The target was the carboxypeptidase regulatory-like domain-containing protein from Gimesia, possibly a single domain of it.

Target sequence: MRNHVLFLFSAIILLGTSCNGAPDDTPKTVEVTGIITMKDKPISGASVVFMPESGPSAIGITDASGAYALKTGKVIGATPGQHVVTITSGGETPMPGTEEAKSDKTKPEIPVDYGDPKKSGLTANVKASGNNKFDFKLN

Starting minibinder sequence: SEKYYLIKELSDLIDQIQKFIMKSDDDKIDEEKQKEILEALKESAPYFDDEEELQALVNMVKNQSKNKSQYIILYNILYQIYLYLKEKELSQ

All structures and changes in binding described here were predicted by computation, and none was measured.

## Variant 1: positions 75 and 82

Together, Y75H and Y82R in the binder's fourth helix were predicted to boost binding. The starting design could not be placed on the target with confidence. In the variant, His75 grazed the target's Gly55 and Arg82 had no consistent partner, so the contacts did little to explain the gain. This variant became the baseline.

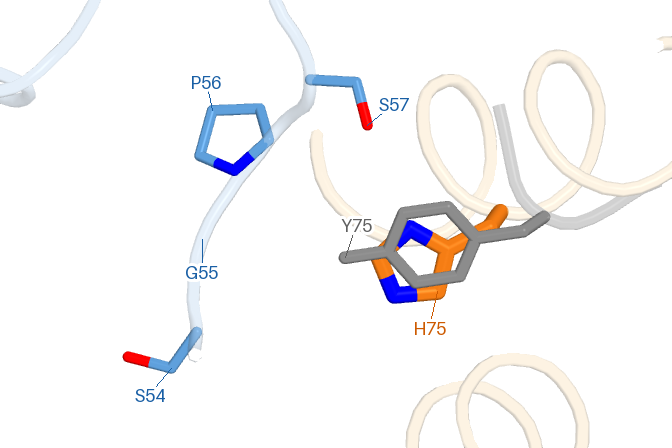
Y75H beside target residues Ser54 to Ser57, with the old side chain in gray, the new one in orange and the target's residues in blue. Dashes in these pictures mark polar contacts in a single prediction; only those that persist from model to model count as bonds in the text.

## Variant 2: positions 68 and 72

The fourth-helix edits K68R and I72L were predicted to diminish binding and were not kept. Lys68 had rested against the target's Pro117, and Ile72 against its strand residues Val49 and Met51, but the variant had no reliable placement. Both edits preserved chemical character, which suggested that side-chain shape mattered at one or both sites.

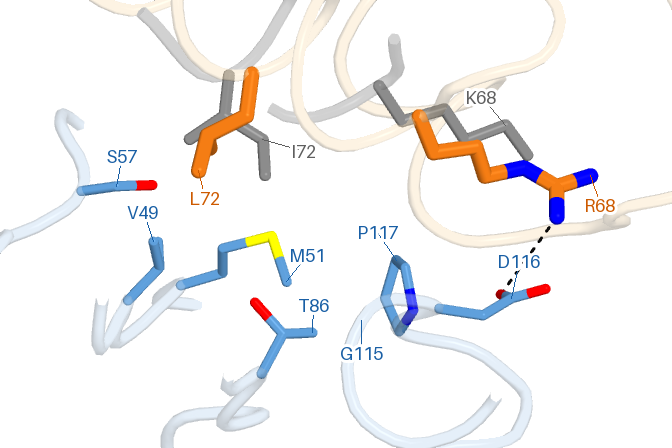
I72L and K68R with target residues including Val49, Met51 and Pro117.

## Variant 3: position 87

E87S, near the end of the fourth helix, left predicted binding essentially unchanged. Glu87 had only brushed the target's Thr26, and the shorter serine made no lasting contact as the binder repositioned. The glutamate apparently contributed little, and the baseline was retained.

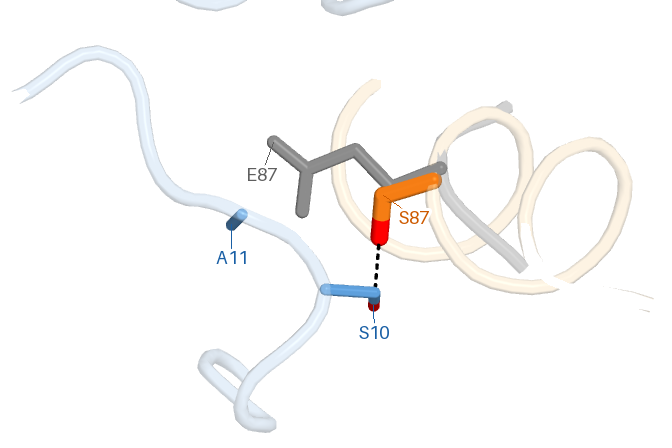
E87S near target residues Ser10 and Ala11, with the old binder laid onto the new pose.

## Variant 4: positions 56 and 69

A56G in the third helix and S69N in the fourth were predicted to stabilize the complex, and both were carried forward. Ala56 had lacked a partner, whereas Gly56 formed a backbone-to-backbone hydrogen bond with the target's Gly97. Ser69 had skimmed the target's Thr88 and Gly115, while the longer Asn69 lay against its Thr93 and hydrogen-bonded to it.

As the binder resettled, its Met60 met the target's Pro96 and its Gln70 bonded to the backbone of the target's Met95, although its Ile72 left the target's Met51. A closer grip on this target loop plausibly explained the gain, but neither edit could be credited alone.

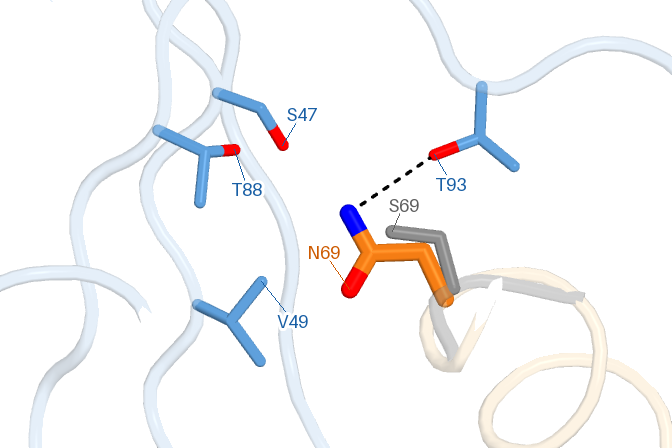
S69N among target residues Ser47, Val49, Thr88 and Thr93, with the old binder laid onto the new pose.

## Variant 5: positions 25, 53 and 83

Combining D25N, E53Q and L83I was predicted to destabilize the complex severely. The binder's loop residue Asp25 had formed a salt bridge with the target's Lys118, its Glu53 had lightly touched the target's Phe9 and Met95, and its Leu83 had lain against the target's Asp25 and Thr26. With two negative charges removed and one side chain reshaped, no dependable arrangement emerged. The cause could not be isolated, and the edits were discarded.

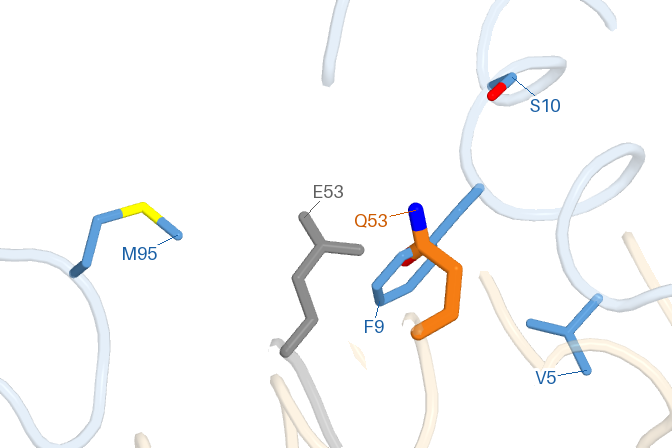
E53Q near target residues Val5, Phe9, Ser10 and Met95, with the variant laid onto the earlier design's pose.

## Variant 6: positions 25 and 83

Predicted binding held about level with D25R and L83I. Arg25 gave up the salt bridge to the target's Lys118 but lay against its Asp116, bonding to it through the binder's backbone. Ile83 kept the leucine's contacts. In a shifted arrangement, the binder's Ile21 and Asn69 gained the target's Met51 and Ser47, respectively, while its Met22 lost the target's Pro117. The salt bridge thus seemed replaceable, but the baseline stood.

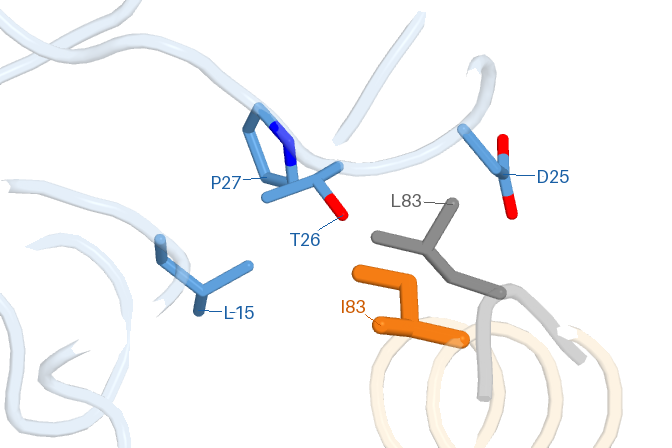
L83I with target residues Leu15, Asp25, Thr26 and Pro27.

## Variant 7: positions 18, 25 and 88

A boost in binding was predicted for Q18K, D25N and K88E, which together formed the new baseline. In the first helix, Gln18 had hydrogen-bonded to the backbone of the target's Pro52 and Glu53, and Lys18 kept only the Pro52 bond. Asn25 merely grazed the target's Lys118, and binder position 88 had no regular partner before or after. The binder moved, and these contacts did not explain the gain. D25N was evidently tolerable in this combination, unlike that of variant 5.

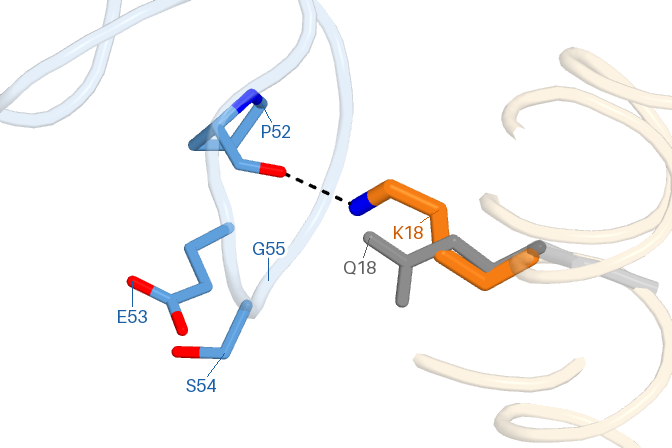
Q18K beside target residues Pro52, Glu53, Ser54 and Gly55.

## Variant 8: positions 23, 69 and 75

K23E, N69H and H75F were predicted to diminish binding sharply and were dropped. Glu23 replaced a faint contact with the target's Lys118 with a hydrogen bond from its own backbone, and Phe75 sat more firmly against the target's Gly55. His69, however, lost the bond and packing with the target's Thr93, and the binder's Ile73 came away from the target's Thr93 and Pro96. A new salt bridge between the binder's Lys68 and the target's Asp116 did not compensate. The bulkier ring at position 69 may have fitted poorly, though it was not tested alone.

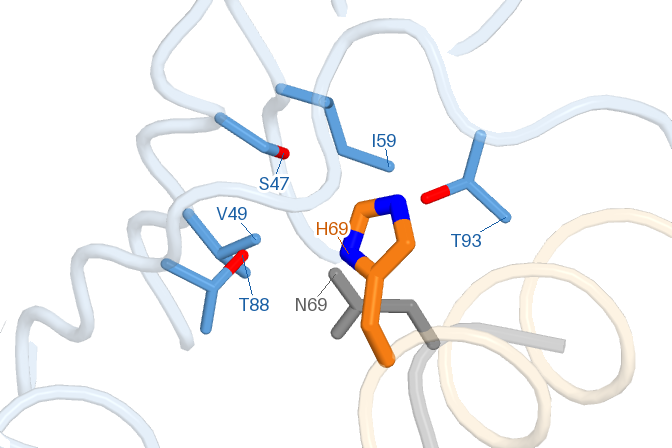
N69H among target residues Ser47, Val49, Ile59, Thr88 and Thr93.

## Variant 9: position 83

On its own, L83I was predicted neither to stabilize nor to destabilize the complex appreciably. Leu83 had only skimmed the target's Thr26 in this baseline, and Ile83 settled against the neighboring Pro27 as the binder adjusted. Either aliphatic side chain appeared acceptable beside this loop, and leucine was retained.

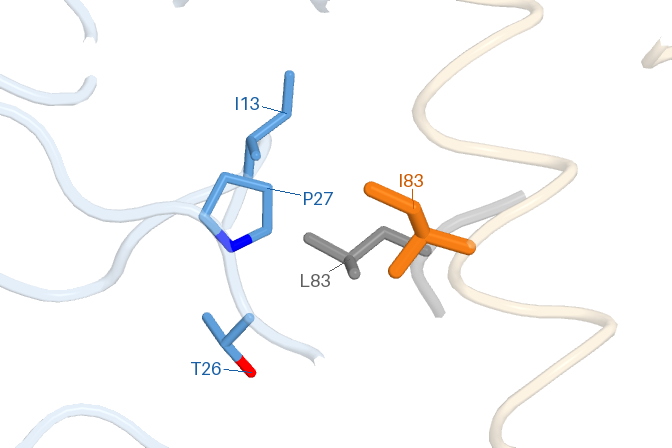
L83I with target residues Ile13, Thr26 and Pro27.

## Variant 10: position 87

The single edit E87Y was predicted to boost binding and entered the baseline. Glu87 had by then rested against the target's Pro23, and Tyr87 kept that contact while also reaching Ile12 in the target's N-terminal helix. An aromatic ring probably covered these nonpolar residues better than a carboxylate could, whereas shortening the side chain to serine had offered nothing.

Elsewhere, the binder's Phe48 backbone bonded to the target's Arg2, its Asp49 met the target's Leu6, and its Tyr79 bonded to the backbone of the target's Asp25.

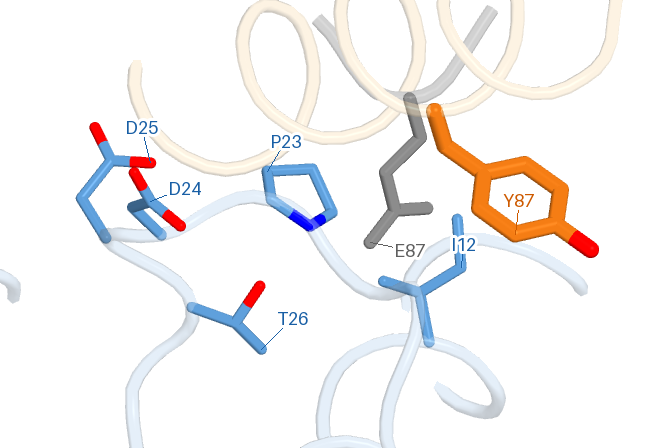
E87Y with target residues Ile12, Pro23, Asp24, Asp25 and Thr26.

## Variant 11: positions 23 and 69

A large destabilization of the complex was predicted for K23H with N69V, and neither was kept. Lys23 had brushed the target's Asp116, Pro117 and Lys118, and His23 brushed only the last. Asn69 had hydrogen-bonded to the target's Ser47 and Thr93, which a valine side chain cannot do, and Val69 made only glancing contacts. The binder also moved, its Ser24 and Asn25 losing their bonds to the target's Gly115–Asp116 segment. Either site could have driven the decline.

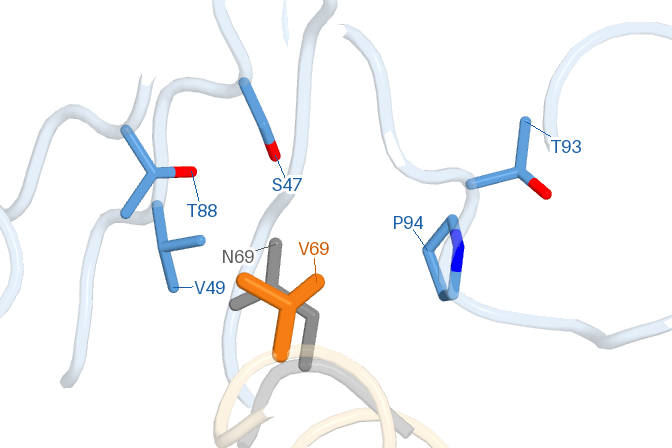
N69V among target residues Ser47, Val49, Thr88, Thr93 and Pro94.

## Variant 12: positions 23 and 72

K23L and I72V were predicted to diminish binding greatly, leaving the baseline in place. Lys23 had made only light contacts, while Ile72 had lain against the target's Met51. The variant could not be positioned reliably. Since this had also happened with Leu72, isoleucine may have fitted the target's strand especially well, although both replacements came with a second edit.

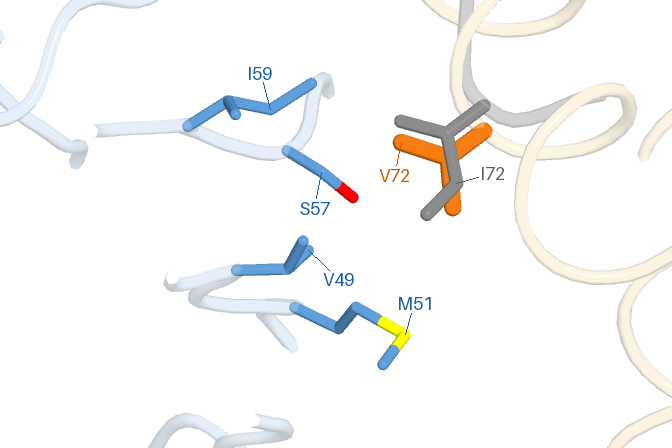
I72V near target residues Val49, Met51, Ser57 and Ile59, with the variant laid onto the earlier design's pose.

## Variant 13: positions 69 and 83

The pair N69H and L83Y was predicted to destabilize the complex and was set aside. His69 again failed to reproduce the asparagine's hydrogen bonds, only grazing the target's Ser47. Leu83 had nestled among the target's Pro23, Asp25, Thr26 and Pro27, but Tyr83 just skimmed Asp25 and Thr26. A site that accepted leucine or isoleucine may have been too tight for a ring. The displaced binder also lost contacts with the target's Arg2, Leu6 and Pro96.

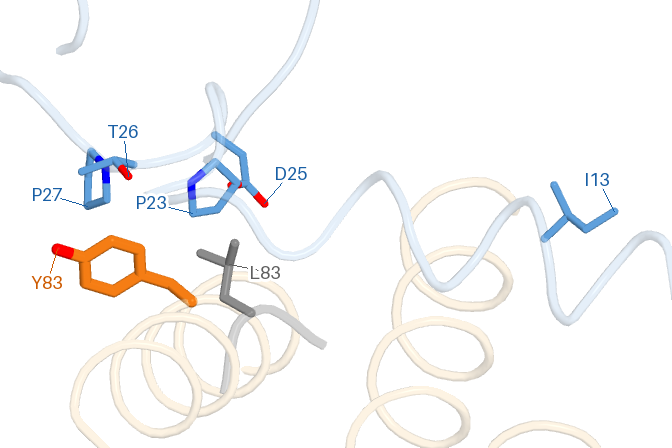
L83Y with target residues Ile13, Pro23, Asp25, Thr26 and Pro27.

## Variant 14: positions 25 and 56

Restoring two original residues through N25D and G56A was predicted to diminish binding, so the baseline stayed. Asn25 had bonded to the backbone of the target's Gly115 and, through its own backbone, to the target's Asp116. The restored aspartate held no partner, perhaps because it lacked the amide's hydrogen-bond donor and brought negative charge toward Asp116. Ala56 also lost the glycine's light contacts with the target's Pro96 and Gly97.

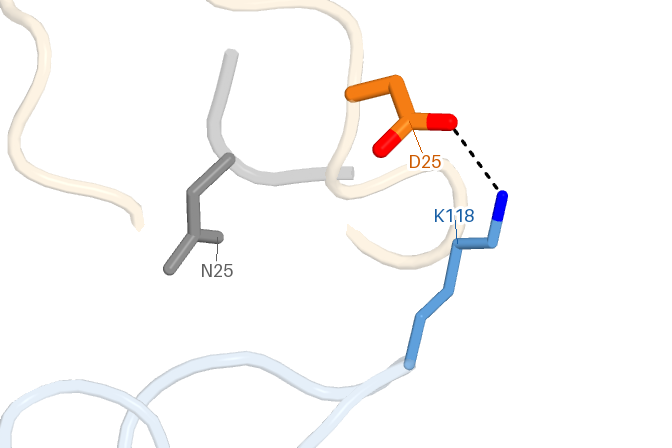
N25D near the target's Lys118, with the old binder laid onto the new pose.

## Variant 15: positions 18 and 25

With K18R and N25S, the complex was predicted to be destabilized, and the edits were not adopted. Lys18 had bonded to the backbone of the target's Pro52 and Gly55, while Arg18 bonded to that of Pro52 and Glu53. Ser25 kept none of the asparagine's contacts, and the binder's Ser24 lost its bond to the target's Asp116. Serine may have been too short to secure this loop, though the arginine could also have contributed.

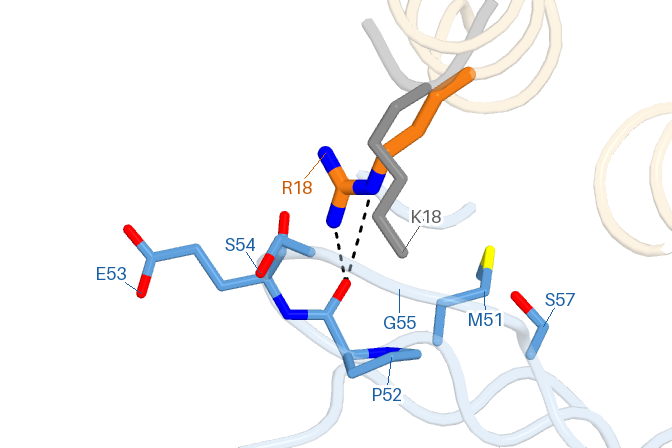
K18R beside target residues Met51 to Gly55 and Ser57.

## Variant 16: positions 23 and 47

K23D and the second-helix edit Y47F were predicted to diminish binding steeply and were rejected. Asp23 retained only a faint contact with the target's Lys118, and Phe47 grazed the target's Val5, where tyrosine had had no partner. These small changes explained little, although the binder's Lys18, Met22 and Asn25 lost contacts with the target's Gly55, Met51 and Gly115, respectively. Every replacement of Lys23 had accompanied a large decline, hinting at an indirect role, but none was tested alone.

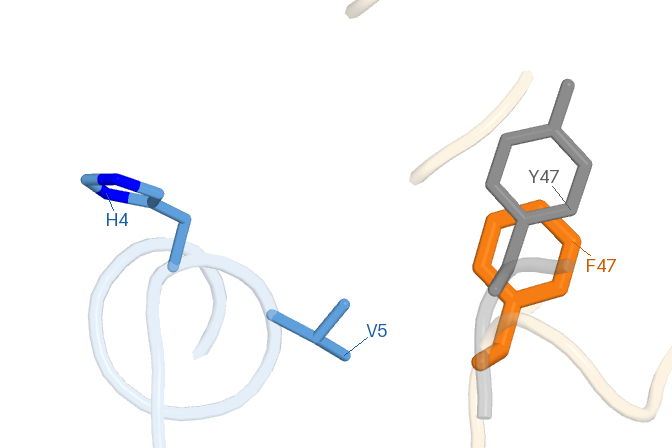
Y47F beside target residues His4 and Val5.

## Variant 17: positions 25, 53 and 86

Introducing N25Y, E53F and K86W was predicted to destabilize the complex drastically, and the baseline was kept. The aromatic residues replaced Asn25, with its bonds to the target's Gly115 and Asp116; Glu53, which brushed the target's Leu6 and Met95; and Lys86, which touched the target's Pro23 and formed a salt bridge with its Asp25. No credible placement remained. Lost polar interactions and added bulk were both plausible causes.

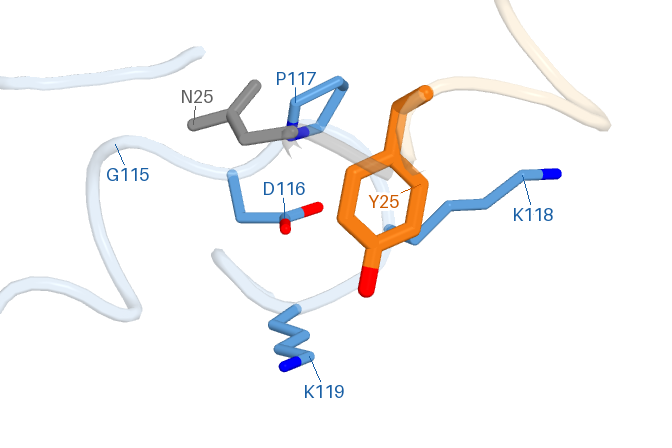
N25Y beside target residues Gly115 to Lys119, with the variant laid onto the earlier design's pose.

## Variant 18: positions 50 and 57

D50N, in a binder loop, and L57Y, in the third helix, were predicted to boost binding, and both were kept. Asn50 gave up the aspartate's slight contact with the target's Arg2, while Tyr57 lay against the target's Pro96 as leucine had. Aromatic rings often stack well on proline, which may have helped, but the edits were not separated. The binder's Glu53 gained packing against the target's Met95, while its Phe48 and Ile73 lost their contacts with the target's Arg2 and Pro96, respectively.

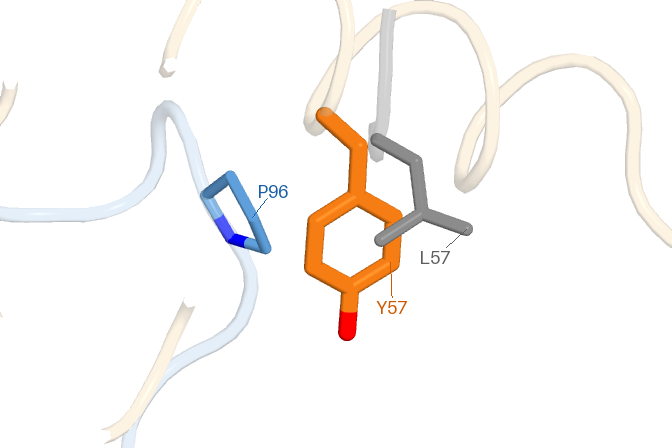
L57Y against the target's Pro96.

## The final design and the target's preferences

Variant 18 was the best design overall, with a confidently modelled interface and far stronger predicted binding than the start. It carried Q18K, D25N, D50N, A56G, L57Y, S69N, Y75H, Y82R, E87Y and K88E.

Final sequence: SEKYYLIKELSDLIDQIKKFIMKSNDDKIDEEKQKEILEALKESAPYFDNEEELQGYVNMVKNQSKNKNQYIILHNILYQIRLYLKYEELSQ

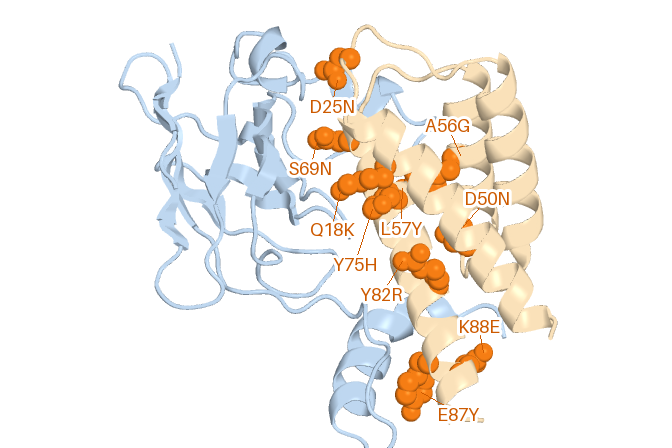
The final complex, with the target in pale blue, the binder in pale orange and the side chains that differ from the start as orange spheres.

The predictions favored a binder whose fourth helix carried much of the interface. They supported an aromatic residue at position 87 against the target's Pro23 and N-terminal helix, the only gain traced to a single edit. They also favored a branched aliphatic residue at 83 beside the target's Pro23–Pro27 loop and isoleucine at 72 against its Val49 and Met51. Outside that helix, the binder's Tyr57 and Met60 covered the target's Pro96.

The preferred polar contacts came from Asn69 to the target's Ser47 and Thr93, from Ser24 and Asn25 to its Gly115–Asp116 segment, and from Lys18 to the backbone of its Pro52 and Gly55. The binder's Arg82 and Lys86 supplied positive charge beside the target's Asp25.

The predictions argued against histidine or valine at binder position 69, leucine or valine at 72, tyrosine at 83, and aspartate, serine or tyrosine at 25 once the asparagine's bonds had formed. They also favored leaving the binder's Lys23 and Glu53 alone. All of these cautions rested on variants with several edits, so they were less certain than the preference for Tyr87.